A tryptophan on one of the target's helices, with a tyrosine and a phenylalanine close behind it in sequence, gives this site its character: a greasy, aromatic surface with charged residues set among it. The target is a nuclear transport factor 2 family protein from Acinetobacter, and the sequence shown may be one domain of it. The binder is a nanobody, a single antibody domain that makes most of its contacts through three variable loops, CDR1 to CDR3.

Target sequence: MLFKIKQWDRAIESLDLQAITDMCSDHFKVFDVSSQQNNVSEFKQLWEKYSGDFVDDVRVYRRKVEIHAKSDLAFMHCYSKIDYADTTRALNLPWCRTTFCFEKIQGKWKVAHQHISIPNSLH

Starting nanobody: DVQLQASGGGSVQAGGSLRLSCVASQNISINASVGWYRQVPGSQRERVALIIFGLPSYAGSVEGRFTISRDNAKNSIYLQMNNLKPEDSAVYYCRASDSRDYWGQGTQVTVSS

Folding the sequences together gives this model.
Amino acid sequence: MLFKIKQWDRAIESLDLQAITDMCSDHFKVFDVSSQQNNVSEFKQLWEKYSGDFVDDVRVYRRKVEIHAKSDLAFMHCYSKIDYADTTRALNLPWCRTTFCFEKIQGKWKVAHQHISIPNSLH
Amino acid sequence: DVQLQASGGGSVQAGGSLRLSCVASQNISINASVGWYRQVPGSQRERVALIIFGLPSYAGSVEGRFTISRDNAKNSIYLQMNNLKPEDSAVYYCRASDSRDYWGQGTQVTVSS
């Protein structure tokens, strides 16, 4: 499971939207901080809009990762953020609470759901 | 095909406040990256504030003094600038990134000591 989370993060960091699509189940849906993506196509469209803000140095950071898995269902929760590794260009975004839900389909773990929220009332 | 119109600049003494507005000719996607940049003659445009991934991000030099906001119903992006300093003097440009970059024409902010 931790390997799947790392694969996801590498795909986001490189904006490899085909790899993201391959990791998603047909039930993929995201409840994001300020928006909702109801399927992988909407997720791809969102991240394509961010392409102008991406440079080679984007990183996904996670802390306090906890994974709970059964035979065909799993979930992970953590704190996560995206930022540039070059600190002179830092976005200084807050740490978000993040949950991933997984289902096993044909022997492979797929991402079925994500929930991202801000701890505390940040505005 | 989106056009951005920036306004609200002007002259103010140090410690004063200004509110910049940027109106888009069409609806901007709620998910678009939107922001404010500034430029002094002879320098590159620098990032001041943006909303990206649904979250506000500020340059260190303006954090705590400037607030970015948007009103999707009015197709508008705002920058509230408080406790202005002479080094904040620049032309301020709004930007929206929605598959393409769209830039406003700029509005001059001048802060005198």

Residues are numbered sequentially along each chain as shown. The tryptophan is the target's W47, and its aromatic neighbors are Y50 and F54. Between them sit a positive charge, K49, and a negative one, D53. Nearby target loops add L91, L93 and P94.

In the starting model, the binder's CDR2 supplies the greasy side: F53 reaches W47, Y50, F54, I82 and L93, while I52 and L55 cover the ground around L93. The charged partners come from CDR3, where R95 pairs with D53 and D98 with K49. Nothing here has been tested in a lab: the structures are computed, and each effect is called from how a structure prediction model scores the interface.

The first variant is S33G + S57R. In the baseline, S33 in CDR1 hydrogen-bonds to the target's D53, and S57 in CDR2 uses its side chain to hydrogen-bond to the backbone of L91. The pair is predicted to be strongly deleterious, and the baseline stays. The model no longer settles on a placement for the binder, so there are no new contacts to trust. One likely factor is size, since arginine is far bulkier than serine, but the two swaps can't be separated.

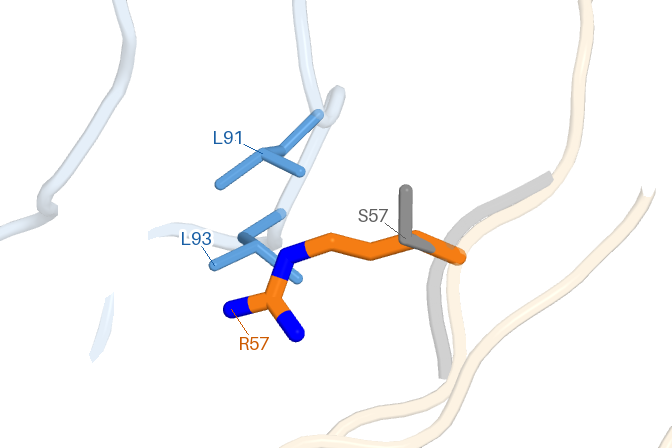
S57R laid onto the earlier design's pose, with the old side chain in gray, the new one in orange and the target's L91 and L93 in blue. Each close-up shows one of several predicted models, with close polar atoms joined by dashes; the description keeps to bonds found in a majority of the models.

Next comes D98N, a single swap in CDR3. D98 forms a salt bridge with the target's K49, and asparagine is nearly the same size but carries no charge. The swap is predicted to be deleterious here, so D98 remains. Again the model gives no reliable placement. Losing the attraction between opposite charges is a plausible reason in this version of the binder.

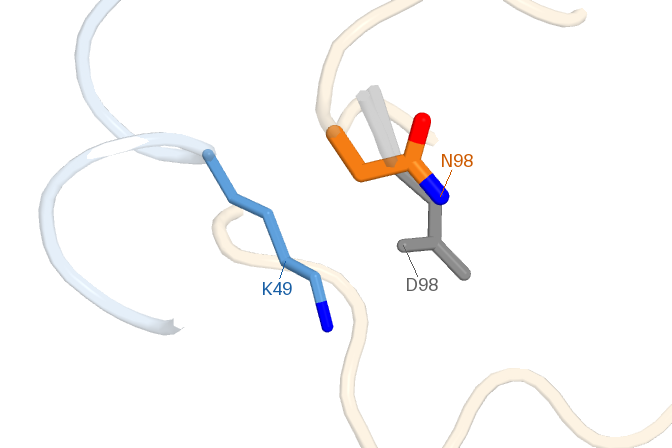
Close-up of D98N beside the target's K49.

S57G + S97N returns to position 57 and adds a CDR3 change. S57 still has its side-chain bond to the backbone of L91, while S97 makes only slight contact with K49. Together the swaps are predicted to be beneficial, and both carry forward into a new baseline. G57 keeps just a light touch on L91 and L93, but N97 now hydrogen-bonds to D53. Elsewhere, the backbone of N31 gains a bond to Y50, and R47 trades a bond to the backbone of A90 for contact with Y84 and L91. The longer polar side chain at 97 probably helps, though neither swap has been tried alone.

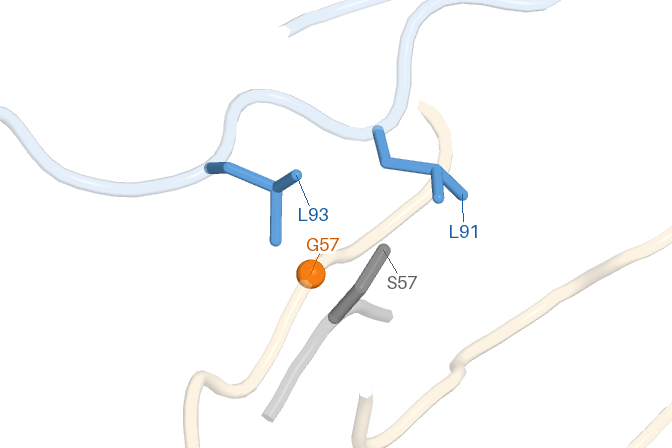
Close-up of S57G near the target's L91 and L93.

On this new baseline, consider P56L + R95W + D98N. P56, in CDR2, lies lightly against L93 and P94; R95 holds its salt bridge with D53, and D98 its own with K49. The trio is predicted to be neutral and is not kept. W95 now lies against D53, N98 retains a slight contact with K49, and the backbone of F53 loses its bond to Y50. Perhaps the large tryptophan makes up in contact some of what the arginine gave in charge, but the three effects are blended.

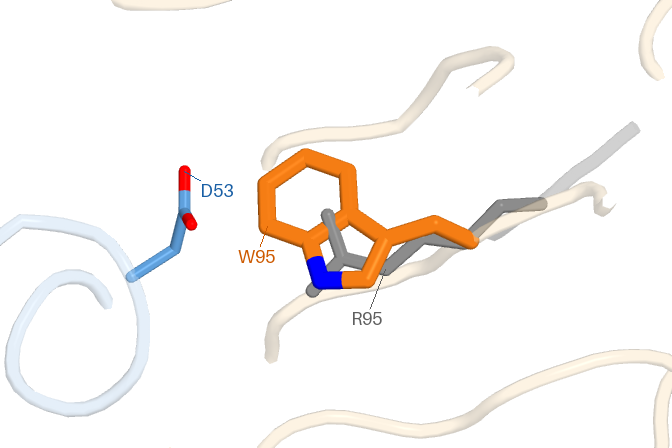
Close-up of R95W next to the target's D53.

P56L can also be seen by itself. The proline it replaces makes only light contact with L93 and P94. Alone, the swap is predicted to be neutral, and the baseline is unchanged. L56 grazes N92 as well as L93 and P94, S33 comes to rest against Y50, and the backbone of F53 picks up a bond to S34. A side chain with so little contact before and after probably has little influence.

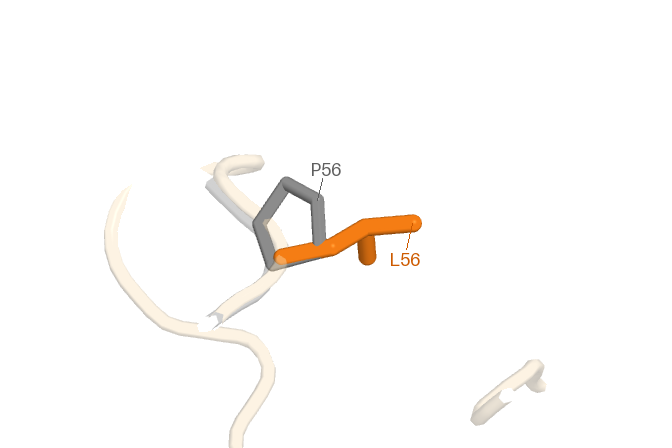
Close-up of P56L, with no target residue close enough to be drawn.

S99G removes a small side chain in CDR3, where S99 is in slight contact with K49. This swap, too, is predicted to be neutral, and the serine stays. G99 has the same slight contact, as might be expected when so little side chain is lost. The neighboring D98 loses its salt bridge with K49 in this model, and the contacts don't show why that costs nothing.

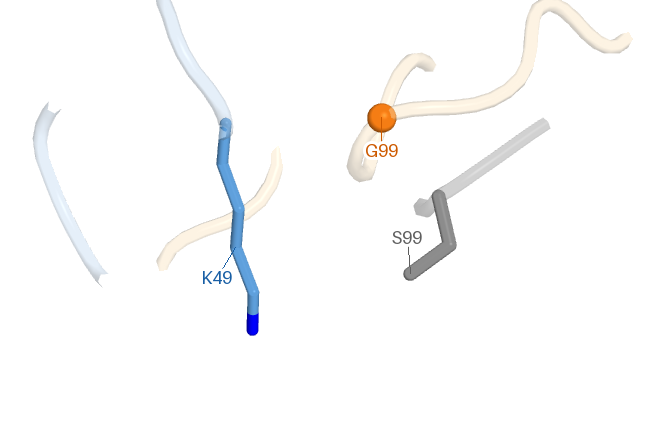
Close-up of S99G near the target's K49.

L55V + Y58N + R95L touches three separate parts of the interface. L55 nestles among V33, P94, C96 and I118; Y58 bonds through its backbone to L91 and N92; R95 pairs with D53. The variant is predicted to be deleterious, so none of it is kept. V55 still finds greasy neighbors and N58 keeps its backbone pairing with L91, but L95 turns to F54 and the whole pose shifts. S33 loses its bond to D53 along the way. The missing charge at 95 may contribute, but no single swap can be blamed.

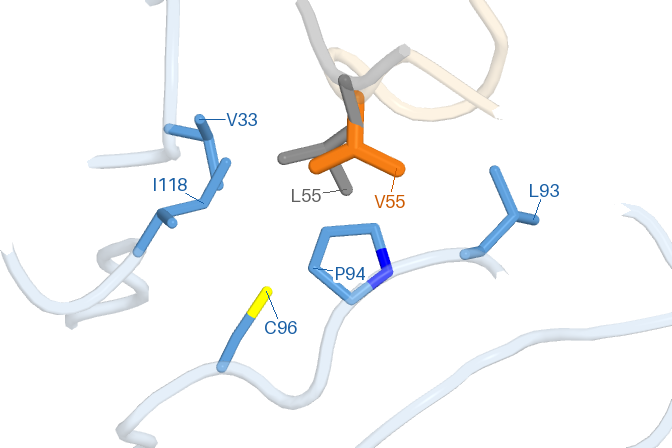
Close-up of L55V among the target's V33, L93, P94, C96 and I118.

In G57Y + A59D, both swaps enlarge small CDR2 residues. G57 sits lightly by L91 and L93, and A59 just as lightly by A90 and N92. The pair is predicted to be strongly deleterious, and the baseline holds. The model finds no dependable placement. Added bulk where the binder had almost none is a reasonable suspect, without saying which position matters more.

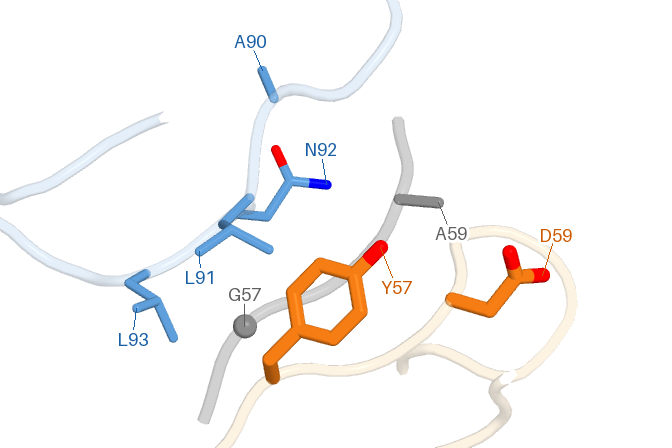
Close-up of G57Y and A59D near the target's A90, L91, N92 and L93.

I52D + G54L + N97Y changes two CDR2 residues and one in CDR3. I52 rests against Y50, D53, F54 and L93; G54 is only slightly in contact with V33 and S34; N97 hydrogen-bonds to D53. This variant is predicted to be strongly deleterious and is dropped. With the placement lost, its contacts can't be read. An aspartate at 52 would bring a second negative charge near D53, which is one likely problem among three changes.

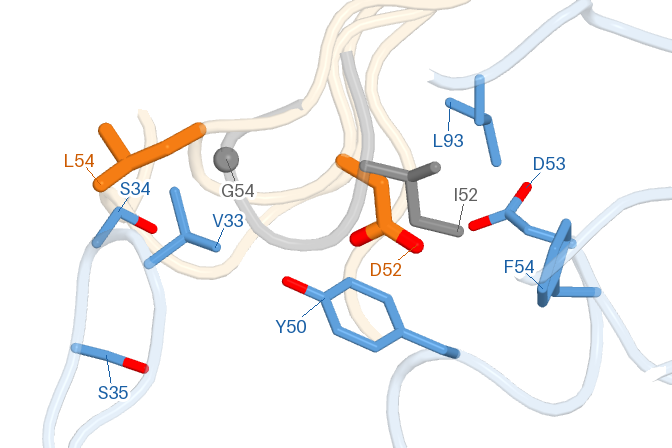
I52D and G54L laid onto the earlier design's pose, with the target's Y50, D53, F54 and L93 among the residues drawn.

F53Y + R95K makes two conservative-looking swaps. F53 lies against W47, Y50 and F54, with a backbone bond to Y50, and R95 pairs with D53. The variant is predicted to be deleterious, leaving the baseline as it was. Y53 keeps W47, Y50 and its backbone bond but not F54, while K95 preserves the salt bridge. The backbone of N31 also loses its bond to Y50. Tyrosine's extra hydroxyl may suit this greasy surface less well, although the lysine could share the blame.

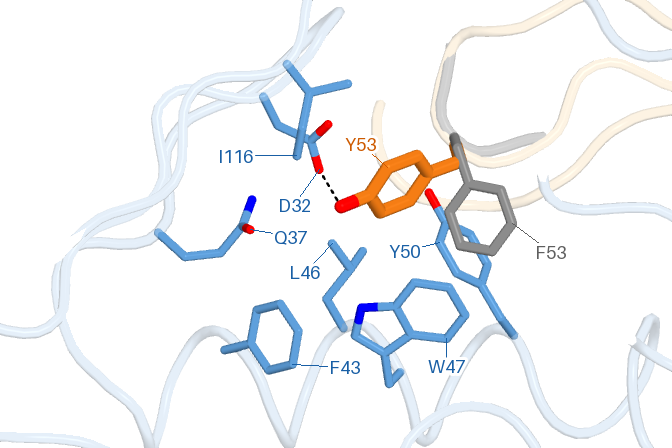
Close-up of F53Y, with the target's W47, Y50 and L46 among the residues drawn.

I52P + L55Y + Y58D concentrates on CDR2. I52 covers Y50, D53, F54 and L93, L55 sits among V33, P94, C96 and I118, and Y58 makes its backbone bonds to L91 and N92. Together the swaps are predicted to be strongly deleterious, and the original three residues stay. No trustworthy pose remains. The trio gives up two purely greasy side chains at a greasy surface, which may be part of the reason, but the separate costs are unknown.

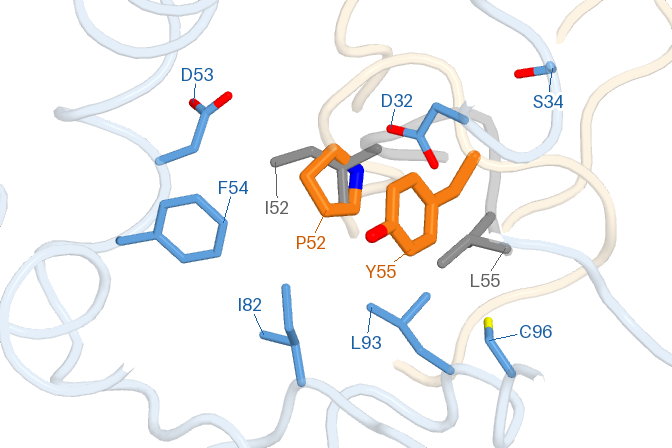
Close-up of I52P and L55Y, with the target's D53, F54, L93 and C96 among the residues drawn.

N31W puts a large aromatic residue in CDR1. The asparagine lies against L46 and uses its backbone to bond to Y50. This single swap is predicted to be strongly beneficial, and W31 joins the baseline. Curiously, the tryptophan itself has no steady contact with the target. Instead, A32 next door now lies against K49 and Y50, and R47 forms a salt bridge with D56. The benefit may therefore be indirect, but the contacts don't explain how the tryptophan brings it about.

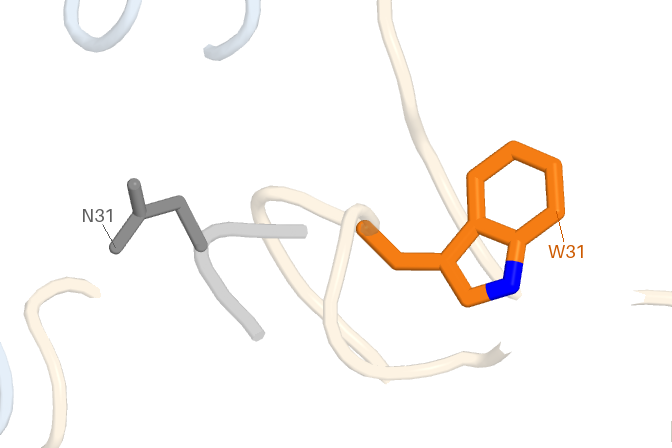
Close-up of N31W with the old binder laid onto the new pose, and no target residue close enough to be drawn.

With W31 in place, D98N comes around again. D98 both touches K49 and forms a salt bridge with it. This time the swap is predicted to be neutral, and D98 stays for now. N98 keeps the contact without the charge pairing, the backbone of I30 gains a bond to K49, and the side chain of R47 gains one to the backbone of R89. Those new bonds might offset the lost charge pair, so the cost of this swap seems to depend on the rest of the binder.

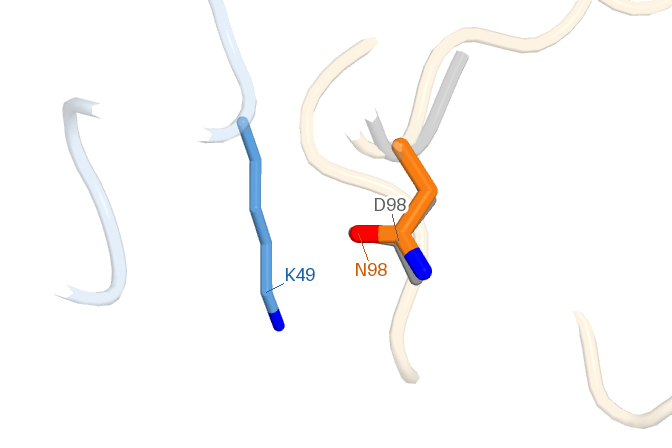
Close-up of D98N near the target's K49 in the updated baseline.

I30S + P56L + D98N combines that swap with two others. I30, in CDR1, has slight contact with K49, P56 lightly meets L93 and P94, and D98 has its contact and salt bridge with K49. The trio is predicted to be beneficial, and all three swaps carry forward. S30 and L56 touch the target as lightly as their predecessors, and N98 stays against K49. F53 regains L93, R47 bonds to the backbone of R89, and E63 loses a bond to N92. The contacts give no clear reason for the gain, and I30S has not been tried alone.

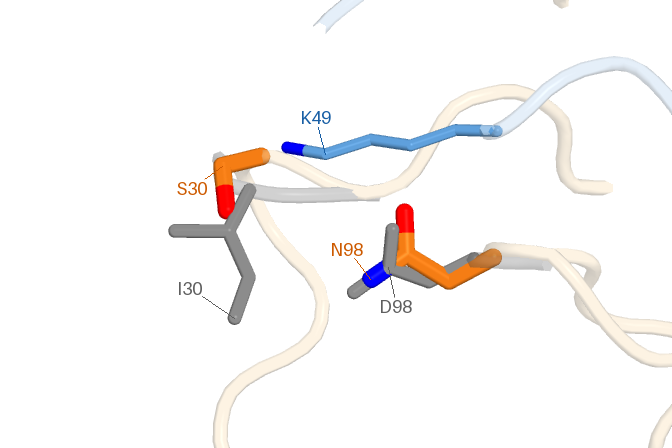
Close-up of I30S and D98N near the target's K49.

F53Y + R95K now meets the improved baseline. Here F53 reaches W47, Y50, F54, I82 and L93 and has its backbone bond to Y50, while R95 pairs with D53 and its side chain also bonds to the backbone of G52. The pair is predicted to be strongly deleterious, and the baseline survives. Y53 loses I82, L93 and the backbone bond; K95 keeps only the salt bridge. N97 also lets go of D53. As before, a polar hydroxyl in greasy surroundings is a likely but unproven cause.

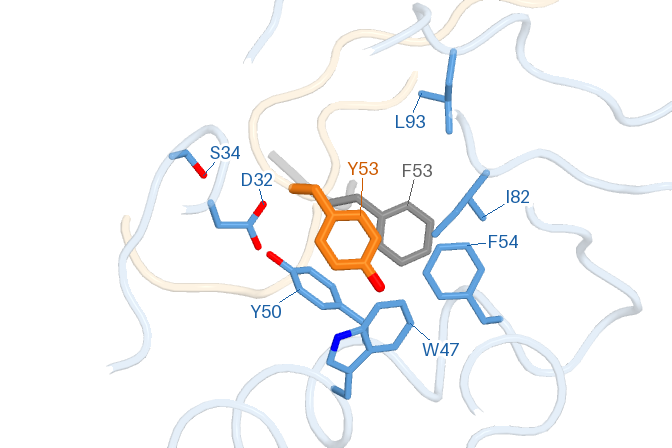
Close-up of F53Y, with the target's W47, Y50, F54, I82 and L93 among the residues drawn.

R95P tests position 95 alone. The arginine has both its salt bridge with D53 and its bond to the backbone of G52. The swap is predicted to be strongly deleterious, so R95 remains. P95 has no steady contact with the target. R47 gains a bond to Y84 but loses its links to D56 and the backbone of R89. Proline is short and uncharged, so it can't replace what arginine offers D53, which probably accounts for much of the loss.

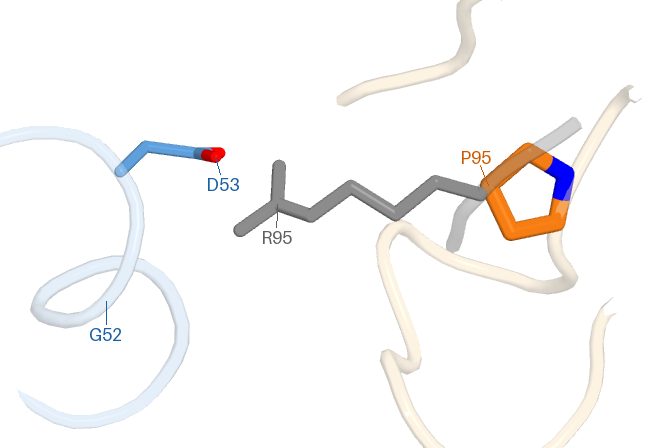
Close-up of R95P near the target's G52 and D53.

A32L + G57Q + Y58S spans CDR1 and CDR2. A32 fits against K49 and Y50, G57 has its light contact with L91 and L93, and Y58 bonds through its backbone to L91 and N92. The variant is predicted to be strongly deleterious and goes no further. The model has no confident placement to offer. Larger side chains at 32 and 57 may crowd the interface, though the lost tyrosine could matter as well.

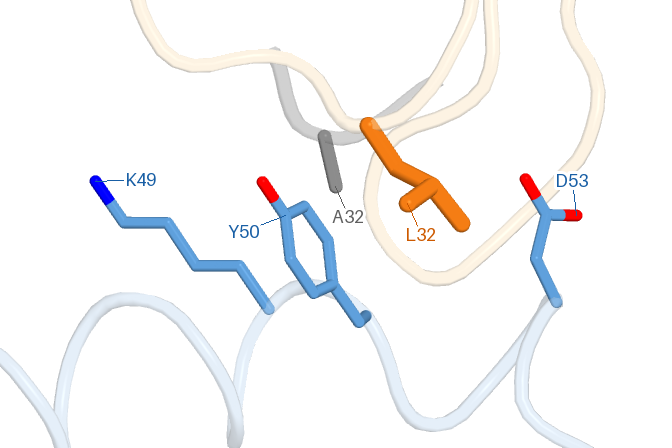
Close-up of A32L near the target's K49, Y50 and D53.

I52H + F53Q + Y58T alters three CDR2 positions. I52 lies against Y50, D53 and L93; F53 covers W47, Y50, F54, I82 and L93; Y58 has its two backbone links. The trio is predicted to be strongly deleterious, and the baseline is kept. The binder's placement is lost once more. Putting polar glutamine and histidine against a greasy surface is a plausible reason, with the individual shares unresolved.

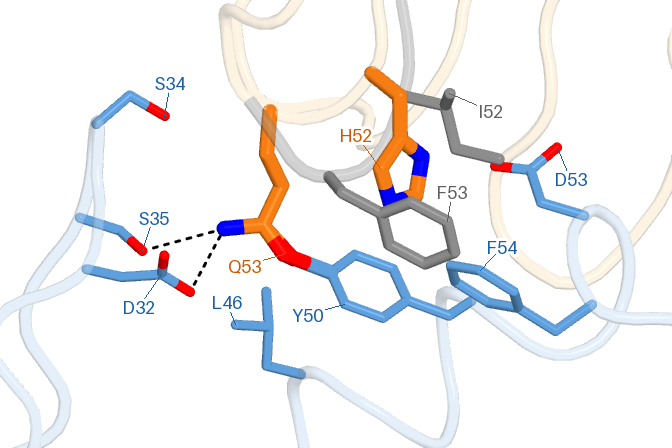
Close-up of I52H and F53Q, with the target's L46, Y50, D53 and F54 among the residues drawn.

The best design overall is therefore the baseline carrying I30S + N31W + P56L + S57G + S97N + D98N, predicted to be a large improvement on the start.

Final nanobody: DVQLQASGGGSVQAGGSLRLSCVASQNISSWASVGWYRQVPGSQRERVALIIFGLLGYAGSVEGRFTISRDNAKNSIYLQMNNLKPEDSAVYYCRANNSRDYWGQGTQVTVSS

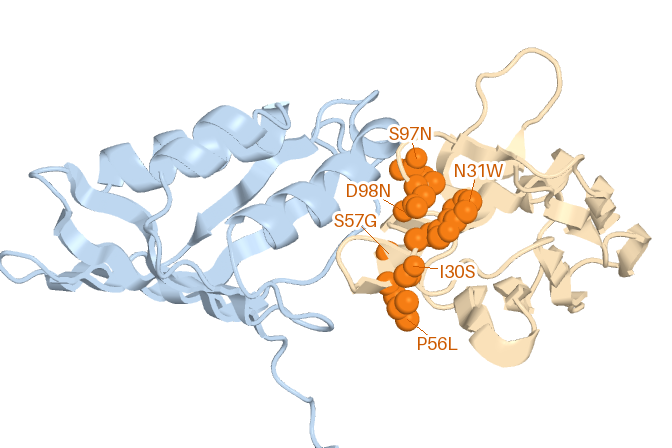
The whole final complex, with the target in pale blue, the binder in pale orange and the side chains that differ from the start as orange spheres.

What does this target want from a binder? Above all, the predictions favor a greasy CDR2. Phenylalanine at 53 covers W47, Y50 and F54, and isoleucine at 52 and leucine at 55 extend that cover toward L93, P94 and I118. Every variant that changes any of the three is predicted to be worse, but always with other swaps, so the cost of each position remains uncertain. Polar or charged replacements look like poor bets.

D53 wants a positive partner, and arginine at 95 is the safest choice. Proline there is harmful on its own; lysine and leucine appear only in losing combinations. Tryptophan was tolerated in one neutral trio, so arginine may not be the only answer. Asparagine at 97 adds a hydrogen bond to D53, and serine at 33 offers another, though neither has been isolated.

Where the binder runs close to the target's L91 and K49, small residues look favored: glycine at 57 and alanine at 32. The larger replacements all sit in losing combinations. Tyrosine at 58 is also worth keeping, even though its listed bonds come from the backbone and don't explain why its side chain would matter.

Tryptophan at 31 is the clearest single gain, yet it works without steady contact of its own, a reminder that a helpful residue need not touch the target. Next to K49, position 98 depends on context: losing the aspartate's charge is predicted to hurt the starting design but not the one with W31. Positions 56 and 99 seem forgiving, at least for the single swaps tried. The predictions favor keeping the greasy center and the arginine opposite D53, and exploring around them.